The surface that this nanobody covers on its target, a DUF7352 domain-containing protein from Pseudomonadota, is a patch of strands and neighbouring loops. Leucines give it a nonpolar component, while the loops present aspartates, histidines and backbone groups available for hydrogen bonding.

Target sequence: MTSTVWKATLQLRDVQDITVPEGAEMLTAREQHGQVCVWFKCDPLALKVKRRIALVGTGHPAPDDARYLGSAHLDGGHLILHVFERGAS

Starting nanobody (VHH) sequence: QVQLQESGGGLVQAGGSLRLSCAASGTLFNIISRGWYRQAPGKERELVASIYKGGSTNYADSVKGRFTISRDNAKNTVYLQMNSLKPEDTAVYYCAVLRWGSSPRSLLKTYWGQGTQVTVSS

Folding the sequences together gives this model.
């Protein structure tokens, strides 16, 4: 059995689903090359499932039932997006 | 709220150039970014180029070095200069504006133009 780390690039939307191998362990979210990205540890052979991600601006309402994954600093710091996974306890 | 009008699409031979324009009107405060997306038949819409309010730009890897995004803030217009066009660039090109919304349930709001067809023949 082999685990690996994969990356998903997020769209700039309030809420979106990403498709990842079942059982993926969400690691962190941050900016990479002008984009918002999330990294996760996974079994690449597992069946794919959807996980729900929310992007929140500073000073805006944050989801109550979500796990914080990290923040992306975009546009030289002019845009900061906080990344959460919804549906986690 | 935001209306977007694209122009400049058409049919061009491979290796040629086109310049797309997108004029915006309506509610133009709290803009985060402006940009261009494209969608070929049977494919998902993908980012081509964007420019943030602060001036940072992003490009898809497939267009880097060939396409340039620019803006004229006085005219509320963004441009996409498309050089060295390839048949793979054939798609409907959509102008997009991303702004902060006013609703707690819609904080990131994207507005789309109607699209302009770009066809690159070999």
């Amino acid at each position: 059995m082999t685990s690996t780390v994969w990356k998903a690039t997020l769209q700039l939307r309030d809420v979106q689903d990403i498709t990842v191998p079942e059982g993926a362990e969400m690691l962190t979210a941050r900016e990479q090359h002008g984009q918002v990205c999330v990294w996760f540890k996974c079994d690449p052979l597992a069946l794919k499932v959807k996980r729900r991600i929310a992007l929140v601006g500073t000073g805006h309402p944050a989801p109550d039932d979500a796990r914080y994954l990290g923040s992306a600093h975009l546009d030289g710091g002019h845009l900061i997006l906080h990344v959460f996974e919804r549906g986690a306890s | 709220q935001v209306q977007l009008q694209e122009s400049g699409g058409g049919l061009v031979q491979a290796g040629g150039s086109l310049r797309l324009s997108c004029a915006a009107s309506g509610t133009l405060f709290n803009i985060i970014s402006r940009g261009w997306y494209r969608q070929a038949p049977g494919k998902e819409r993908e980012l081509v180029a964007s420019i943030y309010k602060g001036g940072s730009t992003n490009y898809a890897d497939s267009v880097k070095g060939r396409f340039t995004i620019s803006r004229d803030n006085a005219k509320n217009t963004v441009y996409l200069q498309m050089n060295s066009l390839k048949p793979e660039d054939t798609a409907v090109y959509y102008c997009a504006v991303l702004r902060w919304g006013s609703s707690p349930r819609s904080l990131l709001k994207t507005y789309w133009g109607q699209g302009t067809q770009v066809t690159v023949s070999s």

Residues are numbered sequentially along each chain, without an antibody numbering scheme. All structures here are computed, and effects on binding are judged from those models rather than measured.

In the starting complex, binder I32 in CDR1 rests against target L79. In CDR2, binder Y52 lies against target L12, D75 and L79, binder G54 and S56 hydrogen-bond to target D75, and binder Y52 and N58 bond to the backbone of target G34. In CDR3, binder L98 meets target L12, and binder W100 meets target G57, H60 and L79. The backbones of binder L107 and L108 bond to target D14. Each trial edits the best design so far, called the parent sequence.

## Trial 1: L107R

In the L107R variant, predicted recognition of the target is better. Like leucine, the arginine at this CDR3 position touches target H60 and bonds through its backbone to target D14. A positive charge may suit the neighbourhood of that aspartate, but no salt bridge appears, and the unchanged contacts do not explain the gain. L107R is carried forward.

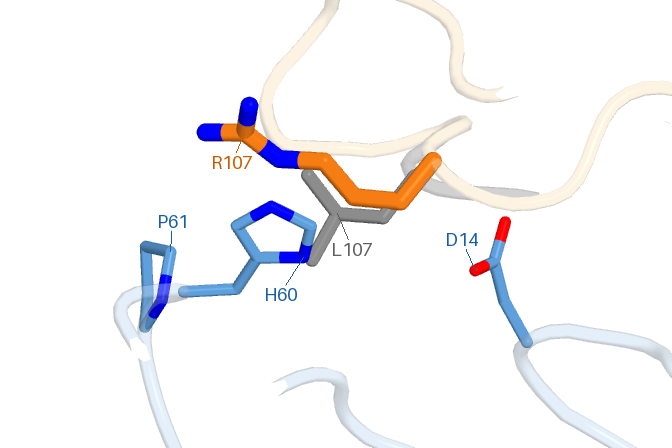
L107R beside target D14, H60 and P61, with the old side chain gray, the new one orange and target residues blue. The close-ups each come from a single predicted structure, whose polar contacts are dashed; the discussion ignores those that don't recur across predictions.

## Trial 2: Y52F

Modelled engagement of the target by the Y52F variant stays about the same. Removing the hydroxyl from this CDR2 residue costs the hydrogen bond to target G34, but the ring still lies against target L12, D75 and L79. The ring therefore seems to matter more than the hydroxyl. The parent sequence keeps Y52.

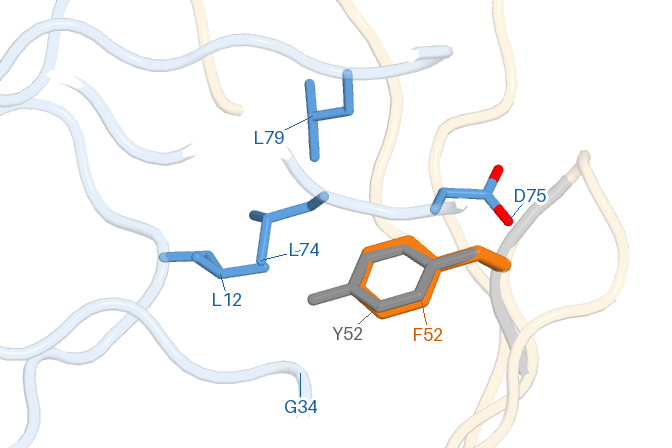
Y52F with target L12, G34, D75 and L79.

## Trial 3: Y52H/L98M

Y52H/L98M produces much weaker predicted binding. The smaller, more polar histidine retains only target D75, while methionine in CDR3 still reaches target L12. Binder R107 loses its contacts, although binder T110 gains a bond to the backbone of target L12. Lost packing at binder position 52 is a plausible cause, but the two edits are not separated. Neither is kept.

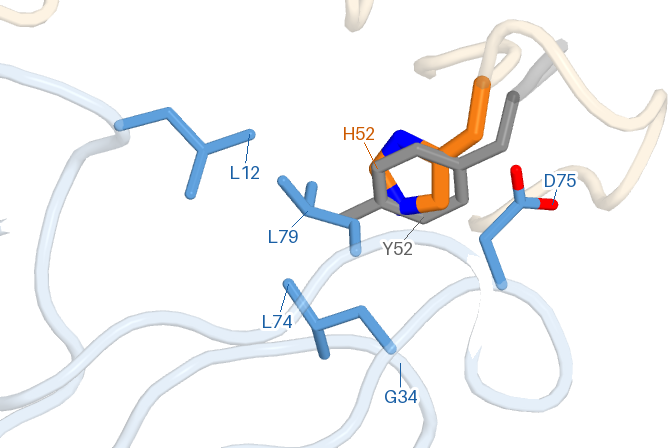
Y52H with target L12, G34, D75 and L79.

## Trial 4: Y52R/S106I

Predicted affinity for Y52R/S106I is severely compromised. The arginine forms a salt bridge with target D75 but leaves target L79, and CDR3 position 106 only grazes the target before and after. The nanobody shifts and gains contacts through its framework, while binder G54 and S56 lose their hydrogen bonds to target D75. A new salt bridge evidently need not repay a disturbed interface. Both edits are dropped.

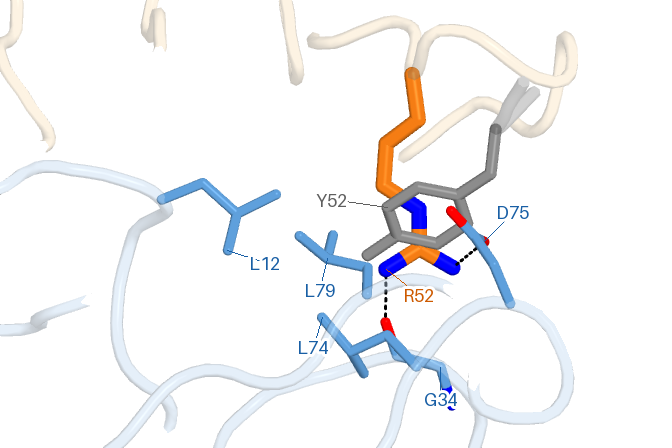
Y52R with target L12, G34, D75 and L79.

## Trial 5: Y52F/S102Y

Following Y52F/S102Y, computed affinity is maintained at about the level of the parent sequence. Phenylalanine again preserves the ring contacts with target L12, D75 and L79. CDR3 position 102 makes no lasting contact as either serine or tyrosine, which probably explains why its enlargement is tolerated. The parent sequence is unchanged.

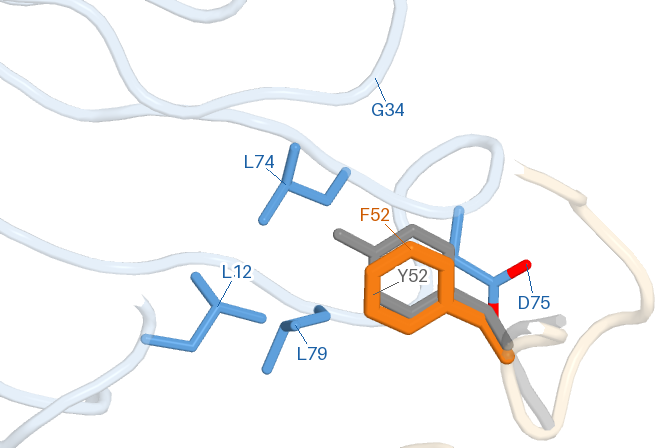
Y52F among target L12, G34, L74, D75 and L79.

## Trial 6: Y52F/G54F

Against the target, the Y52F/G54F variant is predicted to perform better than the parent sequence. Glycine at CDR2 position 54 offers only a backbone hydrogen bond to target D75. Phenylalanine keeps that bond and lays its ring against target D75 and H78, and the backbone of binder K53 now bonds to the aspartate too.

Because Y52F alone is neutral, the gain most likely comes from G54F, whose ring covers surface that glycine cannot reach. The parent sequence becomes Y52F/G54F/L107R.

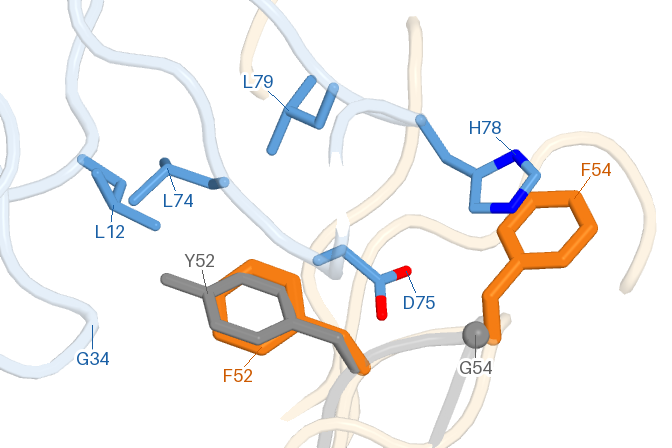
Y52F/G54F with target L12, D75, H78 and L79.

## Trial 7: L108E

In the L108E variant, modelled recognition of the target is far poorer. In the parent sequence, this CDR3 leucine nestles against target L12, R13, D14 and L55. Glutamate loses both leucine contacts and the backbone bond to target D14, and brings its negative charge close to that aspartate. The nanobody moves, and binder R107 loses its hold as well. Charge repulsion and lost nonpolar packing probably both contribute. L108 stays.

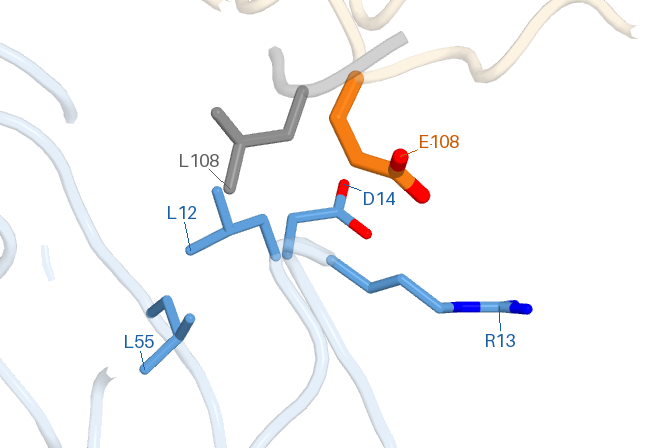
L108E with target L12, R13, D14 and L55.

## Trial 8: F52K

Predicted engagement of the target wanes with F52K. Lysine runs alongside target L74, D75 and L79 but misses target L12, and binder L108 parts from target L55. Even near an aspartate, a flexible, positively charged chain appears to be a poor substitute for a broad ring between leucines. The parent sequence keeps F52.

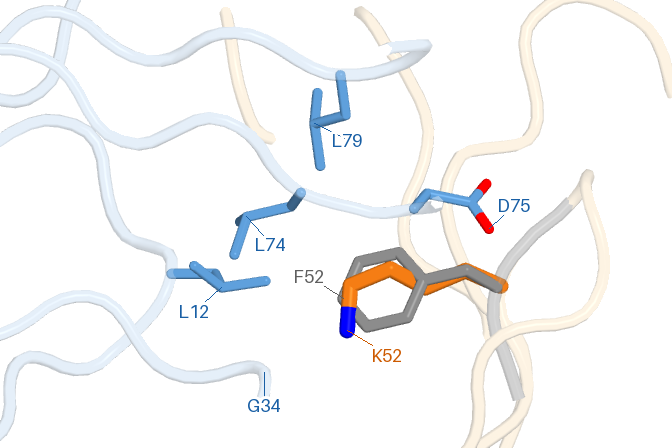
F52K with target L12, L74, D75 and L79.

## Trial 9: F54L/R107S

F54L/R107S yields weaker computed binding. Leucine keeps the same partners as phenylalanine, target D75 and H78, though it offers them less surface. Serine in CDR3 still touches target H60 but lacks the backbone bond to target D14. Either edit could account for the decline, and neither is carried forward.

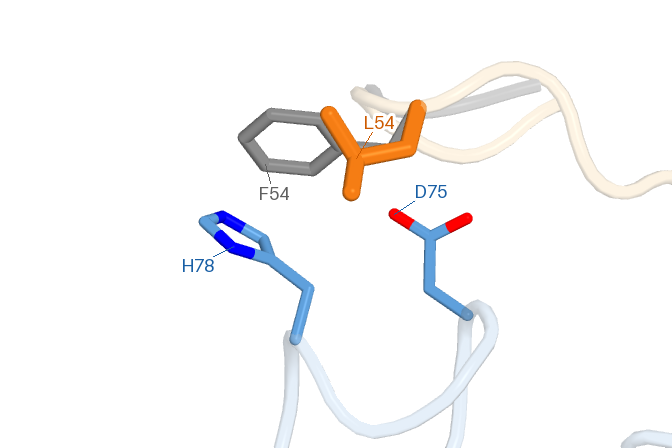
F54L with target D75 and H78.

## Trial 10: F54N

Expected affinity for F54N is greatly compromised. The nanobody can no longer be placed on the target with confidence, so there are no new contacts to interpret. A small polar amide presumably cannot replace the ring against target D75 and H78. That is only a partial explanation, since glycine has no ring either and still supports a defined complex. F54 is retained.

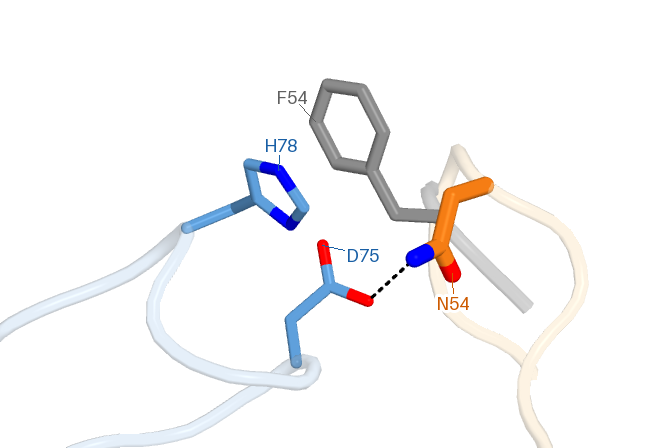
F54N with target D75 and H78.

## Trial 11: F54G/R105D

Following F54G/R105D, predicted affinity decreases relative to the parent sequence. Glycine keeps the backbone bond to target D75 but gives up the ring's packing, and binder K53 loses its bond to that residue. CDR3 position 105 trades a glancing contact with target D14 for one with target P61, while binder R107 disengages. The result agrees with a useful role for binder F54, although the charge reversal may share the blame. Both edits are discarded.

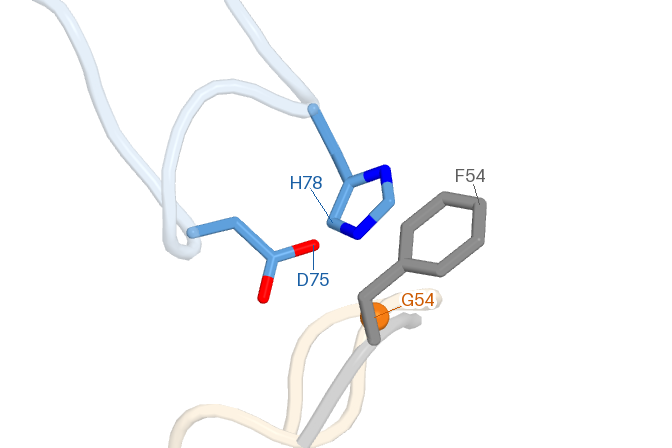
F54G with target D75 and H78.

## Trial 12: F52L

Against the target, the F52L variant is predicted to perform worse than the parent sequence. Leucine touches target D75 but reaches neither target L12 nor L79, and binder R107 and L108 also lose some contact. Hydrophobicity alone thus seems insufficient at binder position 52, where the length and flat face of a six-membered ring may be needed. F52 remains.

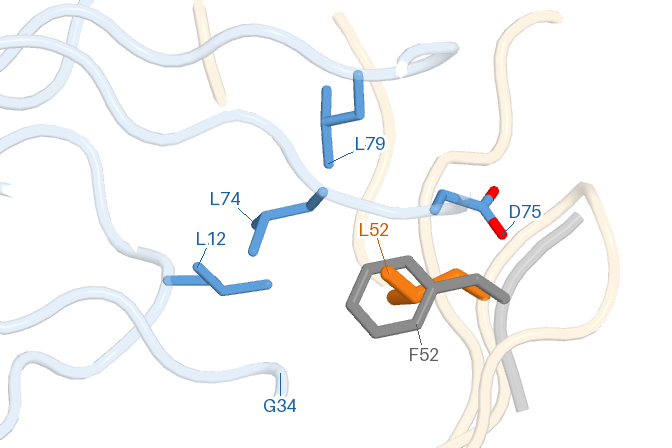
F52L with target L12, D75 and L79.

## Trial 13: F52Y/L98W

In the F52Y/L98W variant, computed recognition of the target is poorer. Tyrosine restores the hydrogen bond to target G34 but now meets target L74 in place of L12, while tryptophan in CDR3 keeps the contact with target L12. Tyrosine and phenylalanine are interchangeable in trial 2, so suspicion falls on the bulk of tryptophan. That comparison lacks binder F54, however, and L98W is not tested alone. The parent sequence stands.

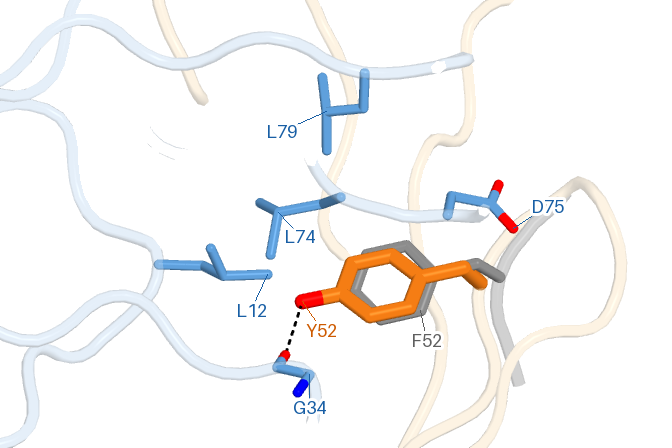
F52Y with target L12, G34, L74, D75 and L79.

## Trial 14: F54D

Modelled engagement of the target falls sharply with F54D. No reliable arrangement of the complex emerges, so any explanation rests on the old contacts. Aspartate would remove the ring from target H78 and set a negative charge beside target D75. Repulsion may contribute, but neutral asparagine also fares very badly, suggesting a broader intolerance of short polar side chains here. The edit is dropped.

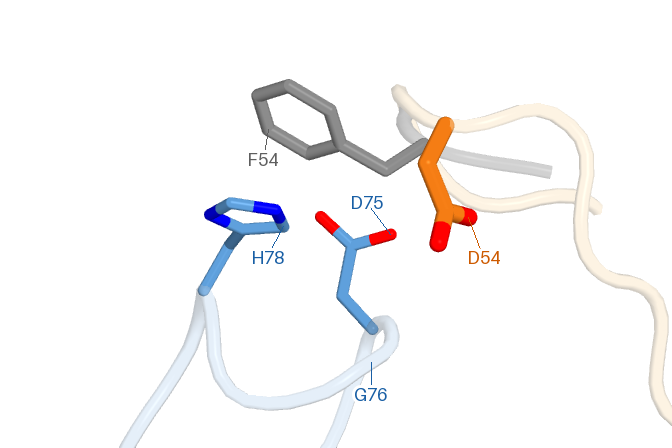
F54D with target D75, G76 and H78.

## Trial 15: S56Y

S56Y leaves predicted binding essentially unaltered. The CDR2 serine bonds to target D75 through both its backbone and its hydroxyl. Tyrosine gives up these bonds and lies against target D75 and G76, so added packing may offset the lost polar contacts. With no clear gain, the parent sequence keeps S56.

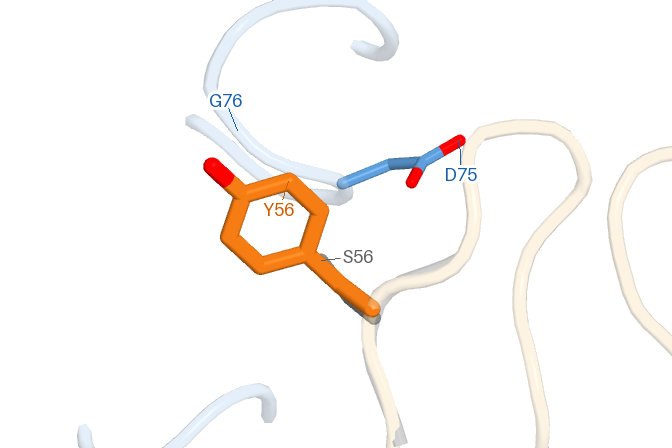
S56Y with target D75 and G76.

## Trial 16: S56N/W100T

Computed affinity for S56N/W100T is heavily compromised. Asparagine keeps the backbone bond to target D75 but not the side-chain bond. In CDR3, threonine still touches target H60 but cannot span to target L79 as tryptophan does. The nanobody settles differently, and binder R107 loses its contacts. Since binder position 56 tolerates losing its hydrogen bonds in S56Y, W100T is the likelier cause, though it is not isolated. Neither edit is kept.

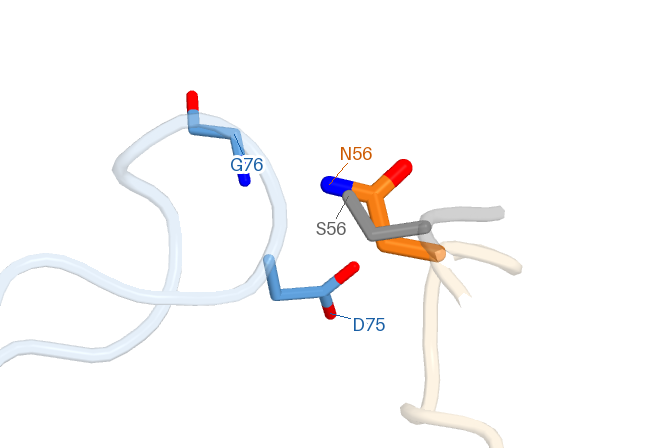
S56N with target D75 and G76.

## The final design

The best design is Y52F/G54F/L107R, from trial 6. It is predicted to bind far better than the starting nanobody, with moderate confidence in the modelled interface.

Final sequence: QVQLQESGGGLVQAGGSLRLSCAASGTLFNIISRGWYRQAPGKERELVASIFKFGSTNYADSVKGRFTISRDNAKNTVYLQMNSLKPEDTAVYYCAVLRWGSSPRSRLKTYWGQGTQVTVSS

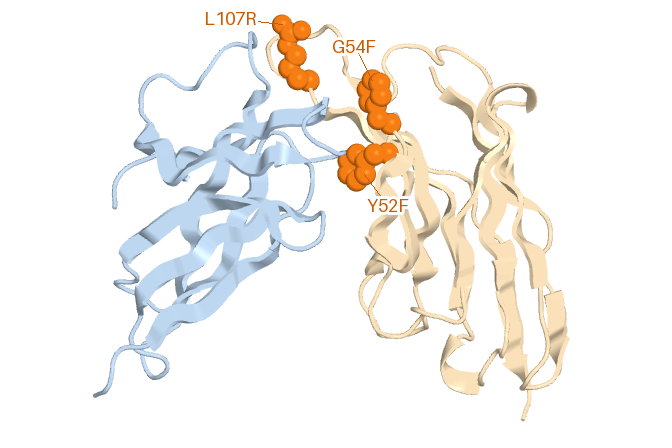
The whole final complex, with the target pale blue, the binder pale orange and the side chains changed by Y52F/G54F/L107R as orange spheres.

## What the target asks of a binder

The predictions favor a CDR2 that surrounds target D75 with hydrogen bonds and aromatic rings. Binder position 52 does best with phenylalanine or tyrosine spanning target L12 and L79, and binder position 54 with phenylalanine against target D75 and H78. The backbones of binder K53, F54 and S56 bond to the aspartate, although position 56 accepts tyrosine as readily as serine. Binder I32 and N58 also make contact, but their preferences are untested.

In CDR3, the predictions favor arginine over leucine at position 107, and a nonpolar leucine at 108, both with backbones bonded to target D14. Less directly, paired edits support keeping binder L98 against target L12 and the large binder W100 across target H60 and L79.

The substitutions to avoid in the binder, according to the models, are short polar residues at 54, lysine or leucine in place of the ring at 52, and a negative charge at 108 beside target D14. Histidine or arginine at binder position 52 and extra bulk at 98 are also suspect, though each is seen only alongside another edit.